Improving a Nanobody Against a Bacterial AMP-Binding Enzyme, Step by Step

The target is an AMP-binding enzyme from Gammaproteobacteria, and the sequence shown may be a single domain of it.

Target sequence: KIRGFRIELGEIEEQLATCKGVSDAVVIAREEESGDKRLVAYVTPQSGVTLTPSQLREQLSVRLMESMLPSAFVILDAFPLSANGKLDRKAL
Starting nanobody (114 residues; both chains are numbered sequentially as shown): DVQLQESGGGLVQAGGSLRLSCAASGSIDRYFSMGWWRQAPGKEREFVARIRNDGTTYLADSVKGRFTISIDSAENTLALQMNRLKPEDTAVYYCFAKNNGPYWGQGTQVTVSS

Structure prediction before any mutation:
């Protein structure tokens, strides 16, 4: 990774959080069996909002380069939390 | 019924420092993320910094190395330490907290004179 990996993911996360209807977002880089890496965005909607991956990708593409766009979007009702109430990244 | 109250804004000369605080009602440890945005006159709102409940932080490139974001659980406050301030940092700074939706404070003015 060119810069600290978390710094680049944070840019994508905050841009997603500015998308219409989005409450928050977490982006994970996953390594596939081929050795390729892909970005998966986990997104929670604002109350009463229905989000689709196509809407999110379209909004994000206006602000980010194609290479930074997540390859997959997963819409969750809420992020998983550990017993201590912290974000449980492993449960994603 | 989350209430956020910012404090610590003011007038400071370039190169100076300010520390913003955001007091939250209820336990601050339960919010998924907290942070700061700012808005200068005539400009769109701009992300400054956020911290998540797993301890991870993200700061905008324009403030990286100068600003530090932290949570003081004992005081139940979110803080933004702003060092080496520049006139470009002049803005209203808004605290936010997220738990099933964003909550915003009323904002505190920071003015950096040249």
């Amino acid at each position: 990774k060119i810069r600290g990996f978390r710094i680049e993911l944070g840019e994508i996360e905050e841009q997603l959080a500015t998308c219409k209807g989005v409450s928050d977002a977490v982006v994970i880089a996953r390594e596939e069996e081929s050795g390729d890496k892909r970005l998966v965005a986990y997104v929670t909607p604002q109350s009463g909002v229905t989000l689709t991956p196509s809407q999110l990708r379209e909004q994000l593409s206006v602000r980010l380069m194609e290479s930074m766009l997540p390859s997959a979007f997963v819409i969750l009702d809420a992020f998983p939390l550990s017993a201590n109430g912290k974000l449980d990244r492993k449960a994603l | 019924d989350v209430q956020l109250q910012e404090s610590g804004g003011g007038l400071v000369q370039a190169g100076g420092s300010l520390r913003l605080s955001c007091a939250a009602s209820g336990s601050i440890d339960r919010y998924f993320s907290m942070g700061w945005w700012r808005q200068a006159p005539g400009k769109e709102r701009e992300f400054v910094a956020r911290i998540r409940n797993d301890g991870t932080t993200y700061l905008a490139d324009s403030v990286k190395g100068r600003f530090t974001i932290s949570i003081d659980s004992a005081e139940n406050t979110l803080a933004l330490q702003m060092n080496r301030l520049k006139p470009e940092d002049t803005a209203v700074y808004y605290c936010f907290a997220k738990n099933n939706g964003p909550y915003w404070g009323q904002g505190t003015q920071v003015t950096v004179s040249s």

Every structure and every effect on binding described here was computed by a structure prediction model that scored the interface; nothing was measured in a laboratory.

Step 1. The changes were Y58R + G101N. In the parent, here the starting nanobody, Y58 in CDR2 lay against G10, E11 and E14 on a helical part of the target, while G101 in CDR3 only grazed S23. The pair brought a plain predicted loss, so the parent stayed as it was. The model did not settle on a pose clear enough to show what R58 or N101 touched. Losing tyrosine's packing may have mattered, even though a positive charge near two glutamates might have been expected to help.

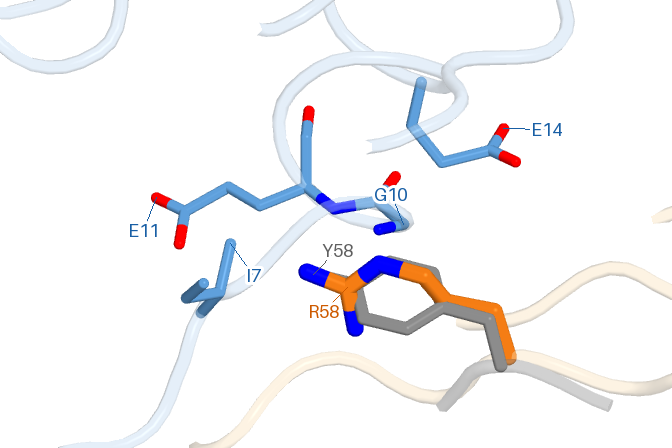
Close-up of Y58R near the target's I7, G10, E11 and E14, with the old side chain in gray, the new one in orange and the target's residues in blue. In every panel, a dashed line is a polar contact in that particular model; a bond that most other predictions lack is treated as absent in the text.

Step 2. Two neighbors in CDR1 were altered: F32I + S33D. The parent's F32 packed against D24, V26, F79 and L87 of the target, and S33 hydrogen-bonded to D24. A plain predicted loss followed, and neither change was kept. No reliable contacts could be read for I32 or D33. One likely reason is charge: S33D set a negative side chain close to the target's own negative D24.

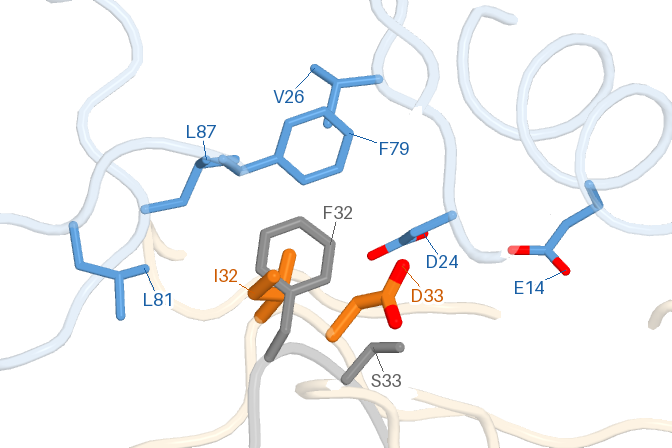
Close-up of F32I and S33D, with the target's E14, D24, V26, F79, L81 and L87.

Step 3. This set was F32V + R50I + D54S + Y58H. F32 and Y58 had the packing contacts already described. In CDR2, the parent's R50 formed salt bridges with the target's E13 and E14, and D54 formed one with R89 while also packing on L87. The model returned a plain predicted loss, leaving the parent unchanged. The new contacts remained unresolved. Isoleucine and serine carry no charge, so the loss of the salt bridges at positions 50 and 54 probably contributed, though the four changes cannot be separated.

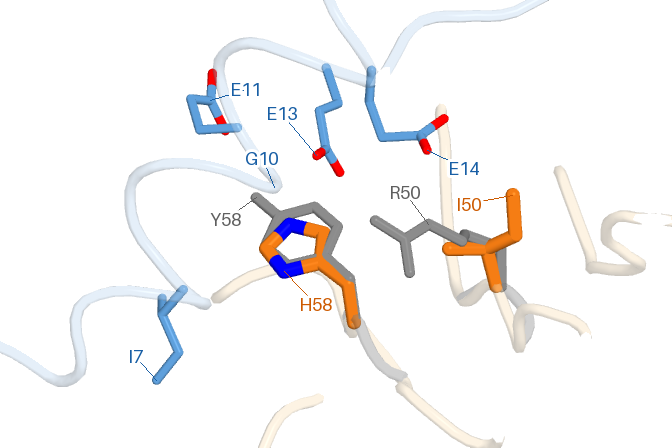
Close-up of Y58H and R50I, laid onto the parent's pose, with the target's I7, G10, E11, E13 and E14.

Step 4. F32P + D54F came next. The first replaced the CDR1 ring that packed on D24, V26, F79 and L87; the second replaced the CDR2 aspartate that paired with R89 and packed on L87. Together they gave a plain predicted loss, and the parent was retained. The modelled complex was too uncertain to assign contacts to P32 or F54. Phenylalanine can pack on a leucine but cannot offer R89 a negative charge, which may be part of the explanation.

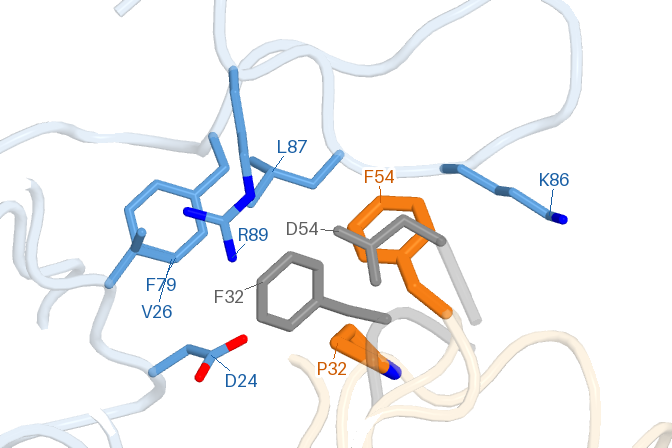
Close-up of D54F and F32P, with the target's D24, V26, F79, K86, L87 and R89.

Step 5. The changes were F32W + N100D. F32 still had its packing on D24, V26, F79 and L87, and N100 in CDR3 made only slight contact with S23. Here too the result was a plain predicted loss, and the parent went forward untouched. What W32 and D100 touched could not be determined. Tryptophan is also aromatic, so loss of aromatic character does not account for this result, and the contacts offer no clear explanation.

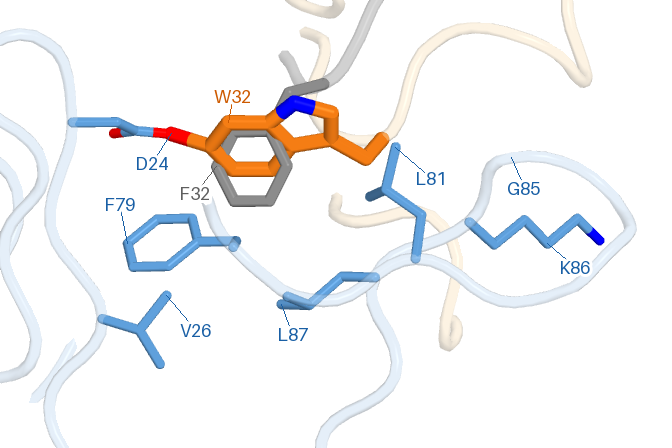
Close-up of F32W, with the target's D24, V26, F79, L81, G85, K86 and L87.

Step 6. Four changes were combined: F32Y + R52E + K98R + N99D. In CDR2, the parent's R52 formed salt bridges with E13 and D24 and its side chain hydrogen-bonded to the backbone of A25, but it also sat near the like-charged R89. K98 in CDR3 formed a salt bridge with D24, N99 had no steady contact, and F32 packed as before. The set scored as a plain predicted loss and was dropped. Its contacts could not be trusted. R52E probably hurt, since it turned a positive charge into a negative one beside E13 and D24.

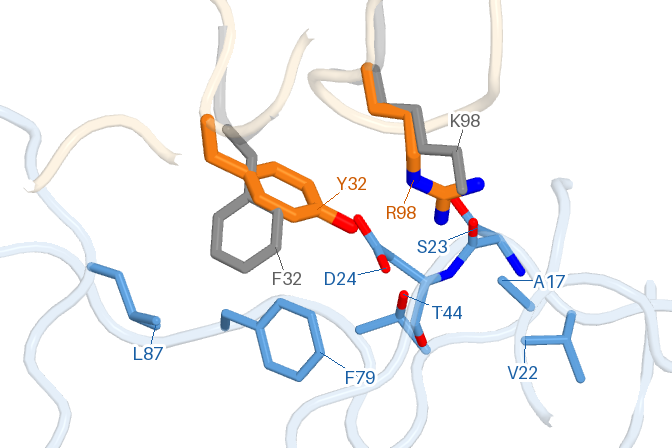
Close-up of K98R and F32Y, laid onto the parent's pose, with the target's A17, V22, S23, D24, T44, F79 and L87.

Step 7. F32E + Y58Q replaced two aromatic side chains. F32 had packed on D24, V26, F79 and L87, and Y58 on G10, E11 and E14. This was a plain predicted loss, and both positions kept their parent residues. No dependable picture of the new contacts emerged. A likely factor is that F32E placed a negative charge near D24 and among the greasy side chains of V26, F79 and L87.

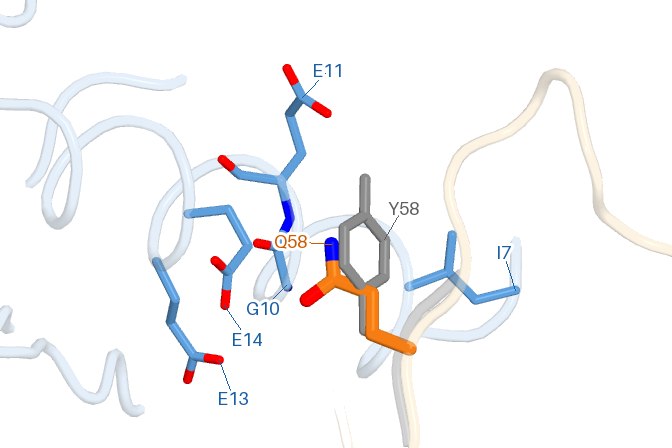
Close-up of Y58Q, laid onto the parent's pose, with the target's I7, G10, E11, E13 and E14.

Step 8. This set was F32Y + R52K + Y58H + K98Y. In the parent, F32 and Y58 supplied packing, R52 held salt bridges with E13 and D24 plus its bond to the backbone of A25, and K98 held a salt bridge with D24. The outcome was a plain predicted loss, so none of the four was carried forward. The new side chains could not be placed with assurance. R52K kept a positive charge, but K98Y removed the one facing D24, which may have counted against the set.

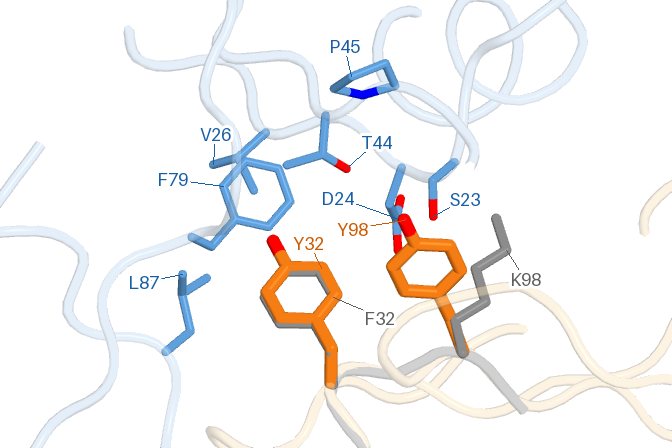
Close-up of K98Y and F32Y, laid onto the parent's pose, with the target's S23, D24, V26, T44, P45, F79 and L87.

Step 9. The changes were F32Y + R52L + N53L + D54Q, three of them in a row in CDR2. F32 and R52 had the contacts given above. The parent's N53 used its side chain to hydrogen-bond to the backbone of G85 and L87 and also packed on K86, while D54 paired with R89. A plain predicted loss resulted, and the parent remained in place. Contacts for the new residues were not resolved. Glutamine is neutral, so D54Q gave up the charge pairing with R89, a plausible contributor among several.

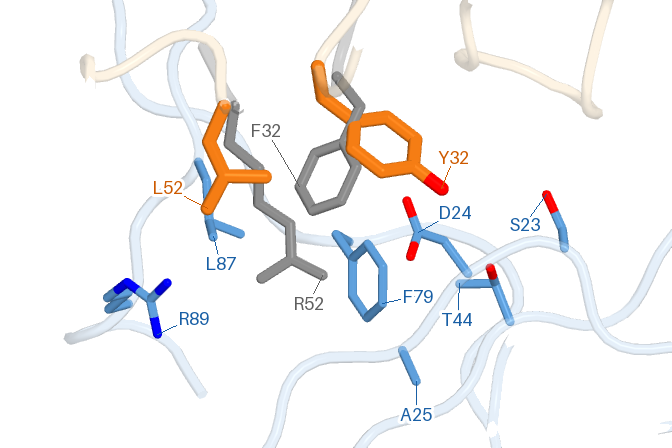
Close-up of F32Y and R52L, laid onto the parent's pose, with the target's S23, D24, A25, T44, F79, L87 and R89.

Step 10. R52F + K98R were changed together. R52 formed salt bridges with E13 and D24 and bonded to the backbone of A25, with R89's like charge nearby; K98 formed a salt bridge with D24. The pair produced a large predicted gain, and both changes entered the new parent. F52 now packed on E13, V26 and L87. R98 formed a salt bridge with E14 and packed on A17 and D24, and the backbone of G101 gained a hydrogen bond to S23. A ring probably suits V26 and L87 better than a charged chain does, but the two changes were not tested apart.

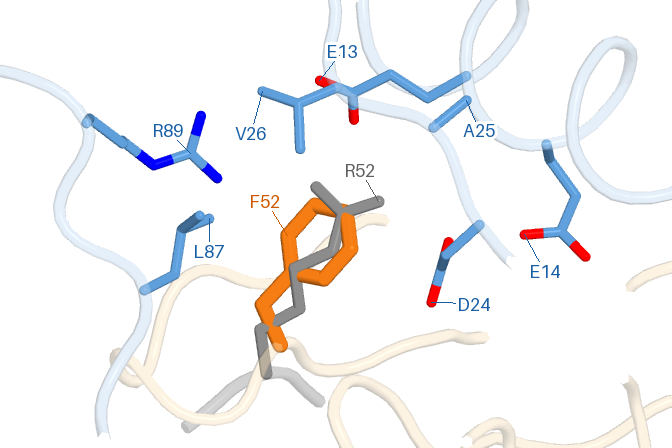
Close-up of R52F, with the target's E13, E14, D24, A25, V26, L87 and R89.

Step 11. The new parent then received F52N + N53H + N99L + G101H. F52 packed on E13, V26 and L87; N53 bonded to the backbone of G85 and L87 and packed on K86; N99 only brushed S23; and the backbone of G101 hydrogen-bonded to S23. This led to a large predicted loss, and the parent was kept. The model was too unsure to show replacement contacts. F52N put a small polar side chain where a ring had packed on V26 and L87, which may be one cause.

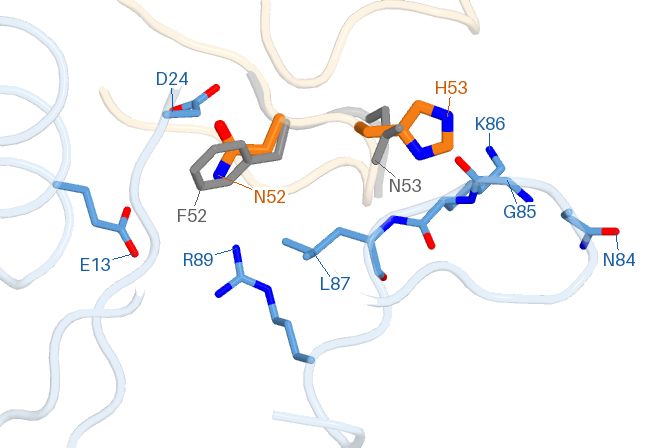
Close-up of F52N and N53H, laid onto the parent's pose, with the target's E13, D24, N84, G85, K86, L87 and R89.

Step 12. The changes were F32Y + N100H. In this parent F32 packed on F79 and L87. N100 hydrogen-bonded to S23 through its own backbone, reached S47 and the backbone of S47 with its side chain, and packed on Q46 and S47. The result was a plain predicted gain, and both changes were carried forward. Y32 packed on F79 and L81 and hydrogen-bonded to the backbone of F79. H100 kept the backbone bond to S23 and formed a backbone-to-backbone bond with S47, while P102 came to pack on Q46. Tyrosine keeps an aromatic ring and adds a polar hydroxyl, which fits its new contacts, though N100H may share the credit.

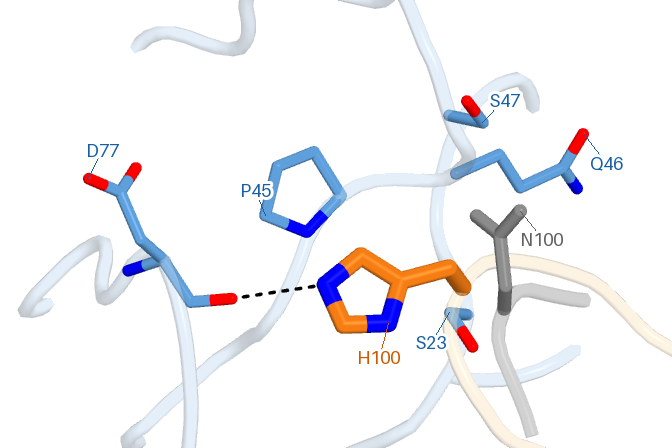
Close-up of N100H, with the target's S23, P45, Q46, S47 and D77.

Step 13. D29G + S33L + D54N + F96A spanned all three CDRs. D29 was only marginally in contact with G85, and F96 likewise with E14. S33 hydrogen-bonded to D24, and D54 paired with R89 and packed on L87. The set caused a large predicted loss and was discarded. No trustworthy contacts were available for it. Asparagine is close to aspartate in size but lacks its charge, so the lost pairing with R89 is a reasonable suspect, as one of four changes.

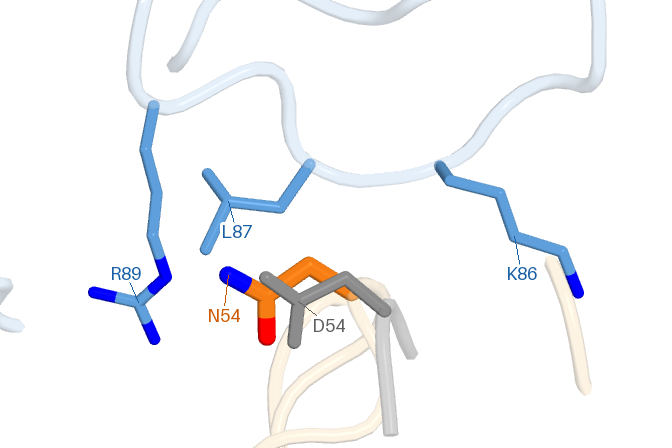
Close-up of D54N, laid onto the parent's pose, with the target's K86, L87 and R89.

Step 14. The changes were D54V + N99A. D54 still formed its salt bridge with R89 and packed on L87, while N99 had only a faint contact with S23. A large predicted loss came back, and the parent did not change. Where V54 and A99 would sit was left unclear. Because N99 contributed so little contact, the loss of negative charge opposite R89 is the likelier reason, though the pair was not split.

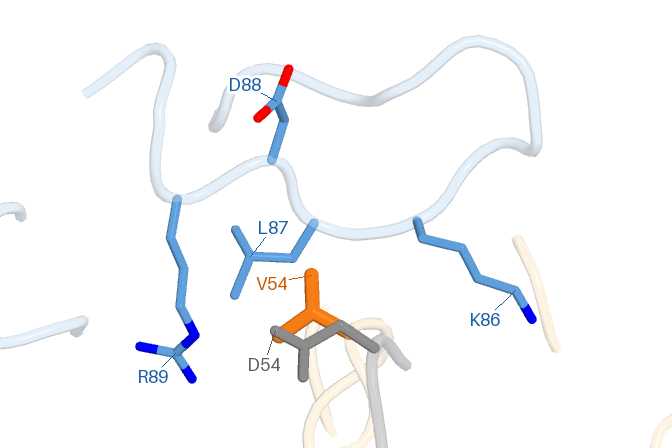
Close-up of D54V, laid onto the parent's pose, with the target's K86, L87, D88 and R89.

Step 15. Y32K + F52E replaced two aromatic residues. Y32 packed on F79 and L81 and bonded to the backbone of F79; F52 packed on E13, V26 and L87. The prediction was a large loss, so both rings stayed. The modelled pose was too doubtful to interpret. F52E probably set a negative charge beside the target's negative E13, in a spot where the parent had relied on packing.

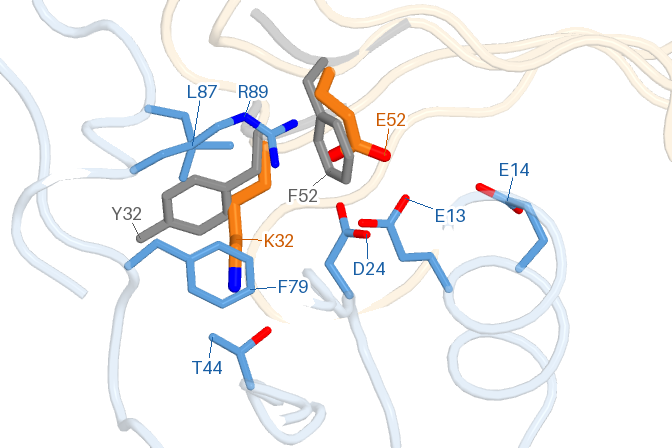
Close-up of F52E and Y32K, laid onto the parent's pose, with the target's E13, E14, D24, T44, F79, L87 and R89.

Step 16. The set was R30S + T56I + N99F + G101N. R30 in CDR1 had no steady contact. T56 in CDR2 hydrogen-bonded to R89 and packed on it, N99 just reached S23, and the backbone of G101 bonded to S23. There was a plain predicted gain, and all four changes joined the parent. S30 still made no steady contact, and I56 kept only the packing on R89. The backbone of F99 now bonded to S23, replacing the bond from H100, and the side chain of N101 bonded to S47 and to its backbone. Y32 also packed on D24. Asparagine's polar side chain suits S47, but the gain belongs to the set.

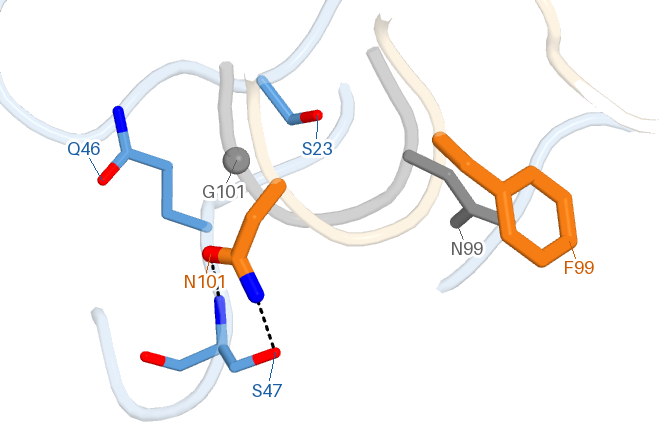
Close-up of G101N and N99F, with the target's S23, Q46 and S47.

Step 17. The changes were F52P + N53R + F96Y + P102S. F52 packed on E13, V26, L87 and R89; N53 bonded to the backbone of G85 and L87 and packed on K86; F96 lightly met E14; and P102 packed on Q46. This gave a large predicted loss, and the parent stood. The new contacts could not be read. N53R brought a positive charge close to the positive K86, which may have contributed.

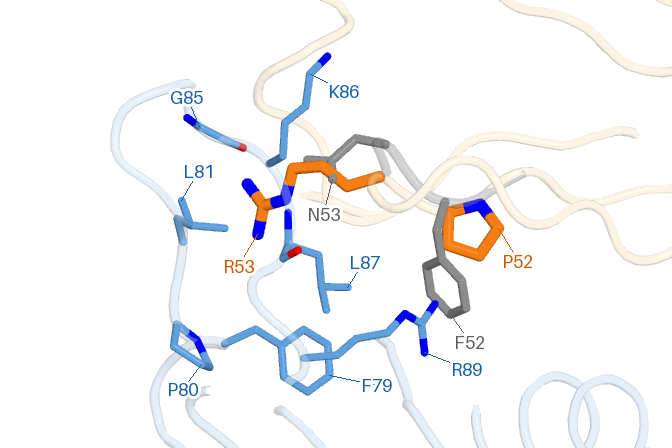
Close-up of F52P and N53R, laid onto the parent's pose, with the target's F79, P80, L81, G85, K86, L87 and R89.

The best design overall was the parent from step 16, with a large predicted gain over the starting nanobody. It carries R30S, F32Y, R52F, T56I, K98R, N99F, N100H and G101N.

Final design: DVQLQESGGGLVQAGGSLRLSCAASGSIDSYYSMGWWRQAPGKEREFVARIFNDGITYLADSVKGRFTISIDSAENTLALQMNRLKPEDTAVYYCFARFHNPYWGQGTQVTVSS

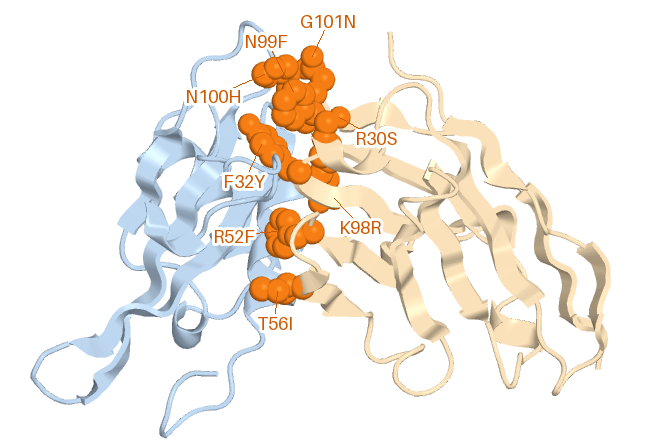
The whole final complex, with the target in pale blue, the binder in pale orange and the side chains that differ from the start as orange spheres.

The predictions favor a binder that matches this target's charges at the edges and packs rings between them. Position 52 gives the strongest lesson: phenylalanine, packed on E13, V26, L87 and R89, came with the large gain, while sets that later replaced it with asparagine, glutamate or proline lost heavily. At position 32, tyrosine is favored in the final setting, but F32Y also appeared in three losing sets built on the original parent, so its benefit may depend on its surroundings.

Charge matters at several places. Position 54 should stay aspartate to face R89, as all six sets that replaced it lost. Positive side chains suit position 50, opposite E13 and E14, and position 98, near E14 and D24, although each case rests on changes made in company. At position 58, tyrosine's packing on G10, E11 and E14 is worth keeping; arginine, histidine and glutamine all appeared only in losing sets. N53 is best left to bond with the backbone of G85 and L87, and S33 to bond with D24.

In CDR3, a polar side chain at position 101 can reach S47, while the backbone nearby bonds to S23. The main things to avoid are negative charge beside E13 or D24, added positive charge beside K86, and neutral replacements opposite R89. Because nearly every change was tested in company, these are leanings of the model, still to be checked one change at a time and then by experiment.